Designing a helical minibinder against a phage glutaredoxin

The chosen site on this glutaredoxin, from an unclassified Caudoviricetes virus, poses a problem of mixed chemistry. Its helices expose a nonpolar patch bordered by both acidic and basic side chains, so a binder has to cover greasy surface while lying next to charges of either sign. All structures and binding effects here come from computation, not measurement.

Target sequence: MKGNIRIYGIENIATELAHALCDMAGVTPVKLLLNEHFKEETAIAIVDANYHETGYPIIFCGSKYLGGVDELRELLKNKC

Starting binder, 91 residues: MPEIEFSPQEAKAFRRFLKALARFSPAFSERLSASGISSSDDIAAAFRALLFDEDAEEYDEETQELIETLFESIAELIERARRRSERRRSA

A model of the two together, with the target as the first chain:
Amino acid sequence: MKGNIRIYGIENIATELAHALCDMAGVTPVKLLLNEHFKEETAIAIVDANYHETGYPIIFCGSKYLGGVDELRELLKNKC
Amino acid sequence: MPEIEFSPQEAKAFRRFLKALARFSPAFSERLSASGISSSDDIAAAFRALLFDEDAEEYDEETQELIETLFESIAELIERARRRSERRRSA
């Protein structure tokens, strides 16, 4: 795996699934929570810059924007 | 199907996701109650409830997709373990 996984999330099922996928792969992501570590304006700017629908989680690998849970799962498949 | 044995990391992941389902999905909470499961801490029972839920329409579309994503990841882990075993035999 190239770079640390960062997960910008909220308290919802999709964010917890992203963390669960990392747990299964033996990867420890950086957990970032709305209004604790970042503000909604930051999240909006990220998804707007990447032409993605607003929604959580927002996931990076290093400096690379992945998107959501589906993209994270694809990345973790290549870790084998 | 053969018994599935989860690693500590996999068990942790399933507990995390099951807790989220129980907290945020009324349909899952109702299914746990109907099955007599008193806690998402009983991972095997809760996971079995998810696996044998043949009425998938009880979950909204987003929740069902997330459940399917989790199951696909488990299937991939099992397949990787099987391939490792085959390589060992072939060597």

The binder meets the site with helices 1 and 4, which lie over the target's I13, L17 and M24. Each variant is a set of binder edits made on the running best, initially the starting design.

The first variant combines L21Y, R23I and E76D. Binder L21 rests on target I13, R23 pairs with target E11, and E76 pairs with target R73 and K77. The binder is now predicted to bind much less readily. No reliable pose emerges, so the added bulk at 21 cannot be separated from the changes to charged residues.

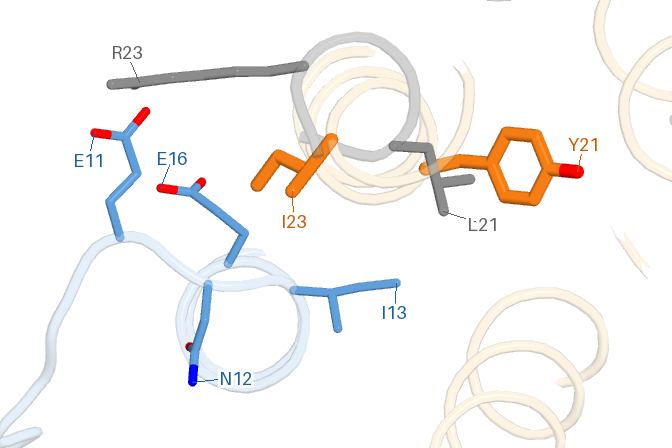
R23I and L21Y beside target E11, N12, I13 and E16, with old side chains gray, new ones orange and target residues blue. Only one of the repeated predictions is pictured each time, with dashes for its possible hydrogen bonds; some don't hold up in repeat predictions, and the text doesn't count them.

Next come Q9Y, R16Y and E76Q. Binder Q9 grazes target D23 and M24, R16 forms salt bridges with target E16 and D23, and E76 faces the target's basic edge. With these applied, predicted binding is greatly reduced. The placement becomes uncertain, plausibly in part because tyrosine cannot replace arginine's charge between acids.

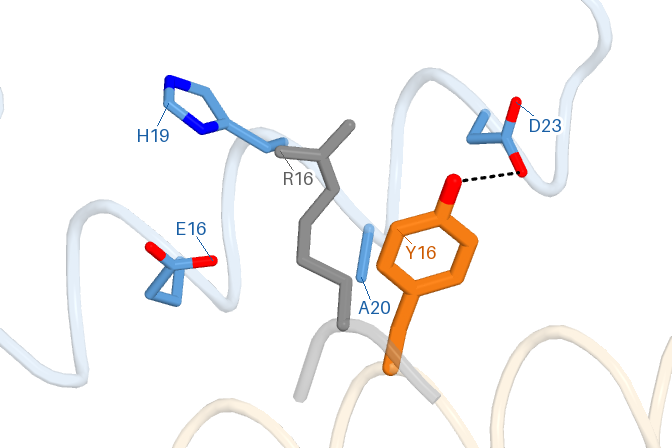
R16Y with target E16, H19, A20 and D23.

K12W and L66M replace a lysine lying against target D23 and a leucine touching target I13, A14 and L17. The computed effect is strongly unfavorable. Without a dependable complex, either the bulky indole or the loss of leucine's branched shape could be responsible.

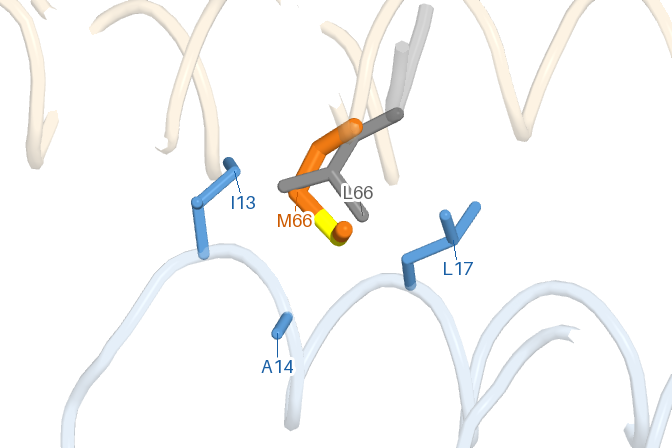
L66M with target I13, A14 and L17.

L21F and E76I alter the leucine on target I13 and the glutamate paired with target R73 and K77. For this binder, modelled association is disfavored relative to the running best. Its pose is unresolved; crowding at 21 and a nonpolar group beside positive charges are both possible costs.

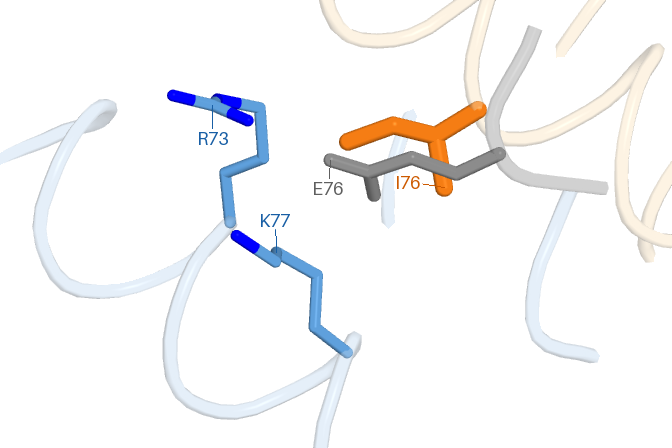
E76I near target R73 and K77, with the variant laid onto the earlier design's pose.

F17R, F24W and E76F change that same glutamate and two phenylalanines, F17 on target I13 and L17, and F24 on target E11, N12 and I13. With these in place, the target is expected to be engaged far worse. No trustworthy arrangement is found. Burying arginine in the nonpolar patch is a likely penalty, though it is not tested alone.

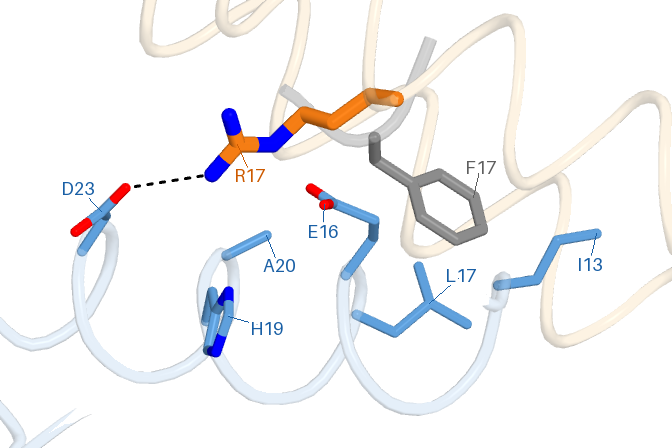
F17R amid target I13, E16, L17, H19, A20 and D23.

Of A11M, L70F and R89A, only the middle edit changes a contact residue, the leucine on target L17 and M24. The binder is now predicted to bind much more readily, and all three edits carry forward. F70 keeps the same partners, and binder S73 gains a hydrogen bond to target R73. The ring may fill the space better, although M11 and A89, still without steady contacts, could contribute indirectly.

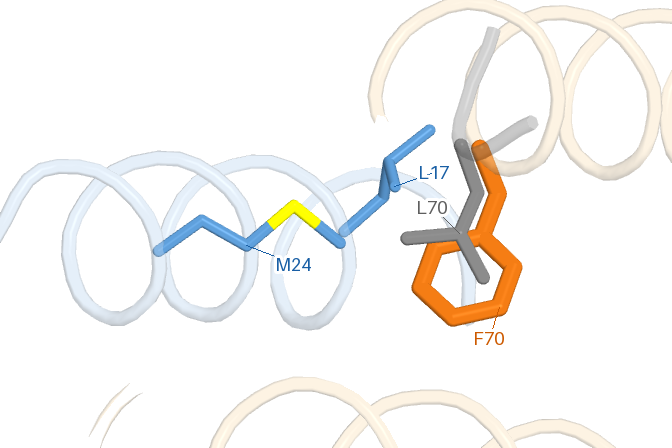
L70F against target L17 and M24.

M1G and E65R change residues with no steady hold on the target. With them applied, binding is predicted to be enhanced, and both are kept. G1 still makes no lasting contact, while R65 forms a salt bridge with target D70. Swapping a like charge for a complementary one is the probable explanation.

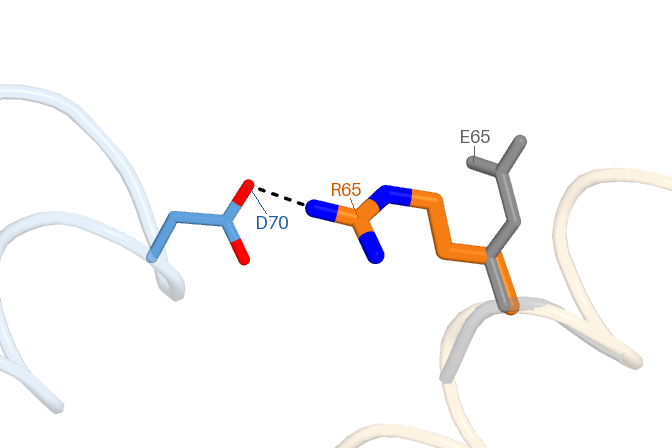
E65R with target D70.

A20F, R23K and L66F affect the alanine against target E16, the arginine paired with target E11, and the leucine on target I13, A14 and L17. The computed effect is heavily unfavorable. The binder finds no convincing position. Lysine preserves the charge, so suspicion falls on rings forced into already occupied spaces.

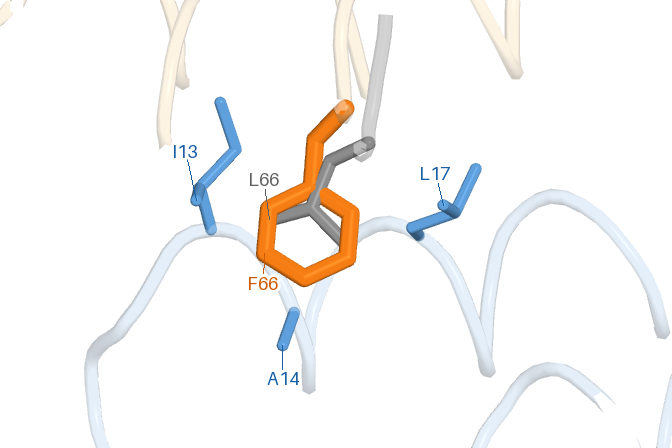
L66F with target I13, A14 and L17.

T63W and L77D replace a threonine that skims target I13 and a leucine resting on target M24. Predicted association is disfavored relative to the running best. W63 packs against I13, but D77 hardly reaches M24. Binder Q9 gains packing on target M24 and K12 pairs with target D23, while R16 loses packing on target E16. These gains apparently do not offset putting a short acid beside methionine.

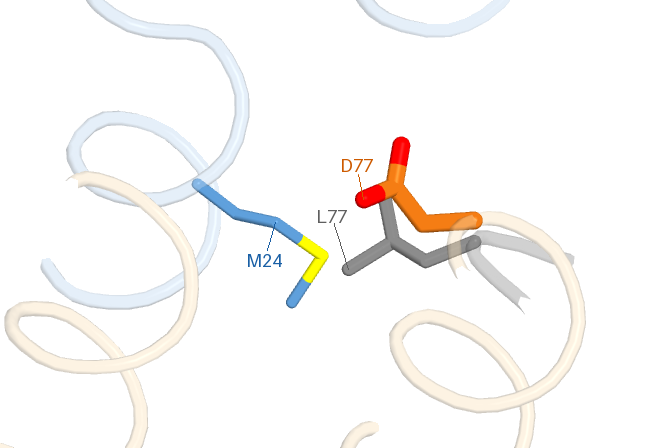
L77D beside target M24.

K19R and T69I change a lysine without steady contacts and a threonine touching target L17. With these in place, the target is modelled as better engaged, and the pair joins the running best. I69 reaches target L21 and V69 as well as L17, although binder S73 slips off target M24. R19 has no lasting partner, so trading a hydroxyl for more hydrocarbon at 69 probably explains the gain.

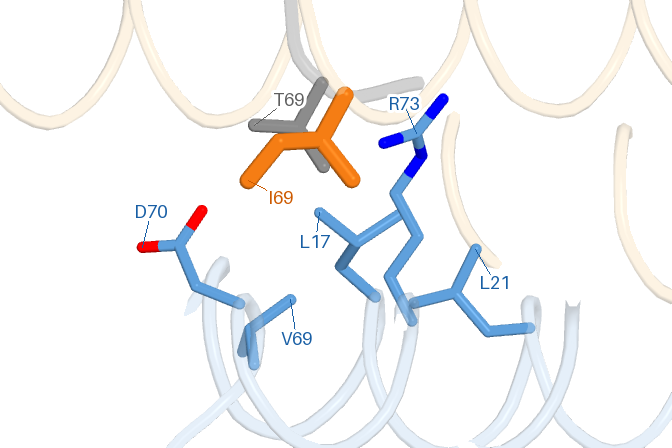
T69I among target L17, L21, V69, D70 and R73.

A22G, E62S and L77V involve an alanine with no regular partner, a glutamate brushing target A14, and the leucine on target M24. The binder is now expected to bind less readily. V77 still touches M24, and S62 loses its faint contact. The contacts explain little, but glycine and valine both favor helices less than the residues they replace.

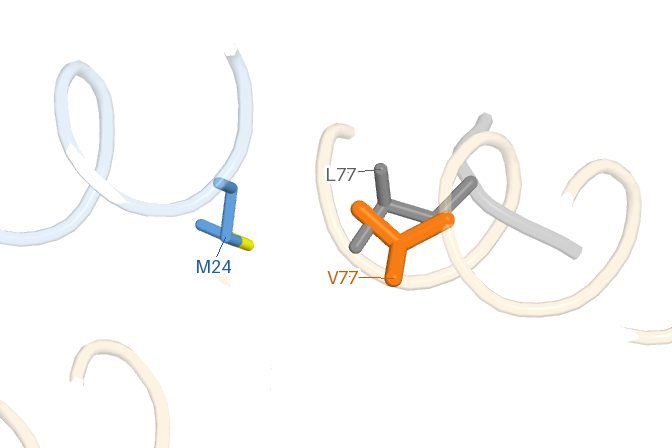
L77V against target M24.

Q9D, R23F and F24D replace a glutamine grazing target D23, the arginine paired with target E11, and the ring covering target E11, N12 and I13. With these applied, modelled binding is reduced. D9 still grazes D23, F23 has no steady partner, and D24 retains only I13, though binder S73 regains target M24. Lost aromatic cover and added negative charge near target acids are plausible causes.

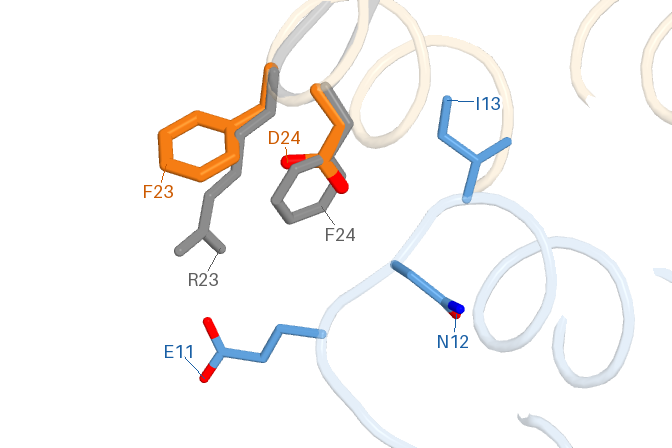
F24D and R23F by target E11, N12 and I13.

K12L, E72L and E76Q remove a lysine just touching target D23 and the glutamates paired with target R73 and, for E76, K77. The computed effect is roughly neutral, so the running best stands. The salt bridges vanish, L12 and L72 make only glancing contact, Q76 still lies against K77, and binder S73 touches target M24. Such exposed ion pairs may earn little in water, which suggests that E76Q was not the main trouble when paired with Q9Y and R16Y.

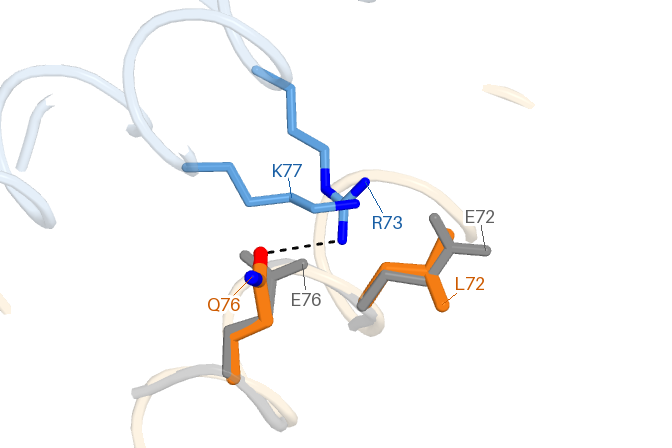
E76Q and E72L with target R73 and K77.

R23H, S25N and R80E alter the arginine paired with target E11, a serine skimming target I13, and an arginine on target C80. Predicted association is on par with the running best, which is retained. H23 and E80 lose those contacts, N25 still skims I13, and binder L21 leaves it. Compensation may come from binder Q9 hydrogen bonding to the backbone of target M24, I74 packing on that methionine, and K12 pairing with target D23.

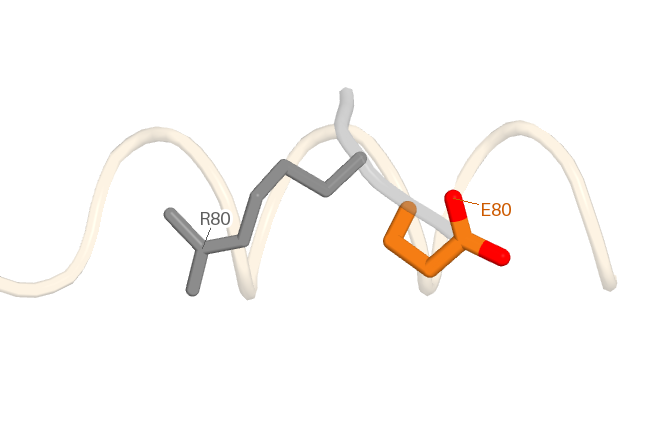
R80E with the old binder laid onto the new pose, and no target residue near enough to draw.

L21N and S73H replace the leucine on target I13 and the serine hydrogen bonded to target R73. With these in place, the target is predicted to be engaged far worse. The docking is too uncertain to read. Asparagine may suit the nonpolar contact poorly, and histidine may crowd a space that fits serine.

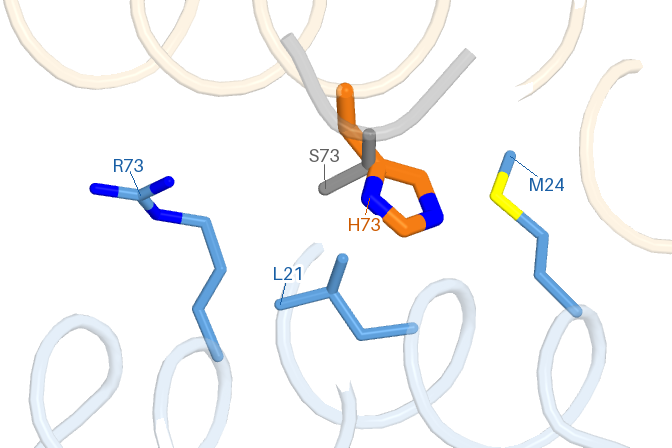
S73H near target L21, M24 and R73.

E57P and E62S change a loop glutamate without steady contacts and the glutamate brushing target A14. The binder is expected to bind about as before, and neither edit is kept. Neither new residue holds the target. This tolerance points to A22G or L77V as the cost in the earlier variant containing E62S.

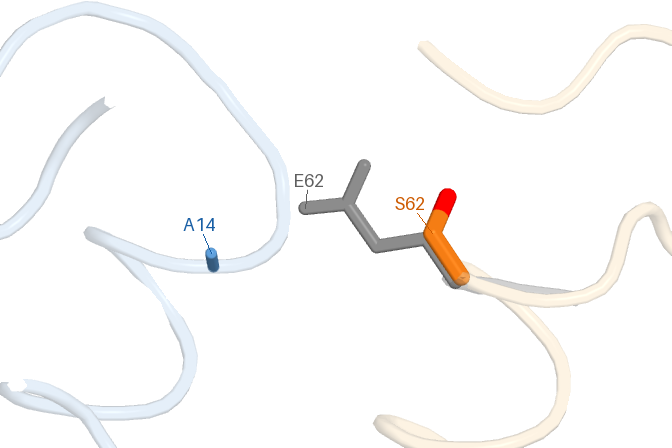
E62S near target A14.

F17M and E76N affect the ring on target I13 and L17 and the glutamate paired with target R73 and K77. With these applied, predicted binding is reduced. M17 keeps only L17, and N76 loses its partners. Binder F14, I69 and S73 also let go of target M24, V69 and R73, respectively. Since the charge at 76 was dispensable before, the missing ring is the likelier cause, though asparagine may contribute.

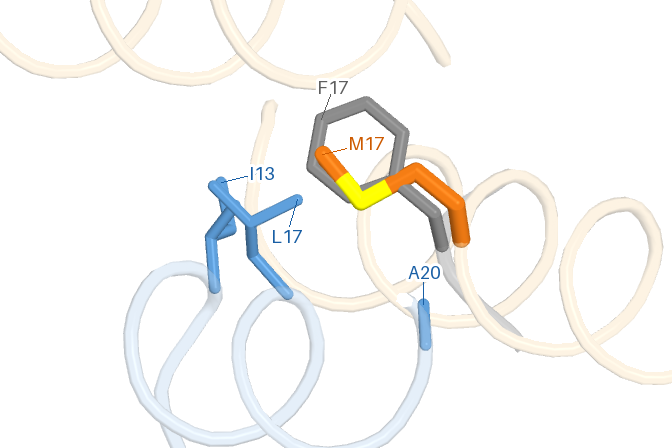
F17M with target I13, L17 and A20.

E10N, F17H and R23H replace a glutamate grazing target M24, the phenylalanine on target I13 and L17, and the arginine paired with target E11. The computed effect is sharply unfavorable, and no credible pose remains. R23H was tolerated earlier, so a polar ring at 17 is the leading suspect, with E10N unresolved.

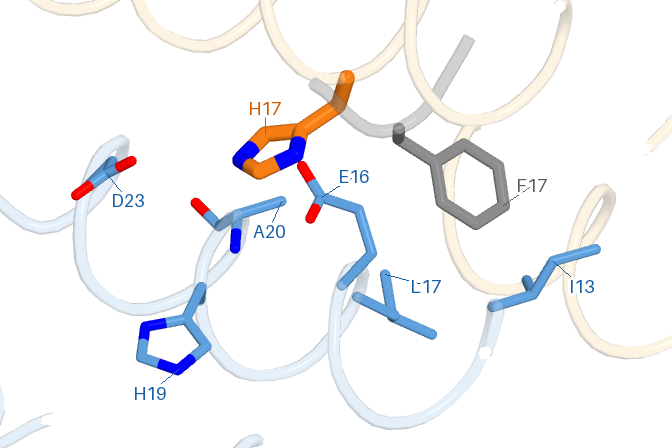
F17H amid target I13, E16, L17, H19, A20 and D23.

The best design overall is the one completed by K19R and T69I, which also carries M1G, A11M, E65R, L70F and R89A. It is predicted to bind far better than the start, with a confidently modelled interface.

Final binder: GPEIEFSPQEMKAFRRFLRALARFSPAFSERLSASGISSSDDIAAAFRALLFDEDAEEYDEETQRLIEIFFESIAELIERARRRSERRASA

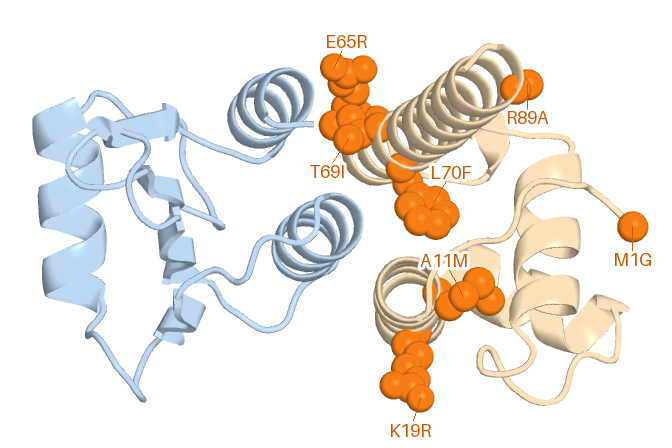
The final complex, with the target pale blue, the binder pale orange and side chains that differ from the start as orange spheres.

The predictions favor close nonpolar cover of target I13, L17 and M24, extended to target L21 and V69. On the binder, that means phenylalanine at 17, 24 and 70, leucine at 21, 66 and 77, and isoleucine at 69. Around this core they favor arginine at 16 facing target E16 and D23, arginine at 65 facing target D70, and small residues at 20 and 73. The salt bridges from binder 23, 72 and 76 appear negotiable. Because every variant combines edits, these assignments remain inferences, but the pattern argues against polar or charged groups on the nonpolar patch, extra bulk at binder 20, 21 or 66, and helix-weakening substitutions in the contact helices.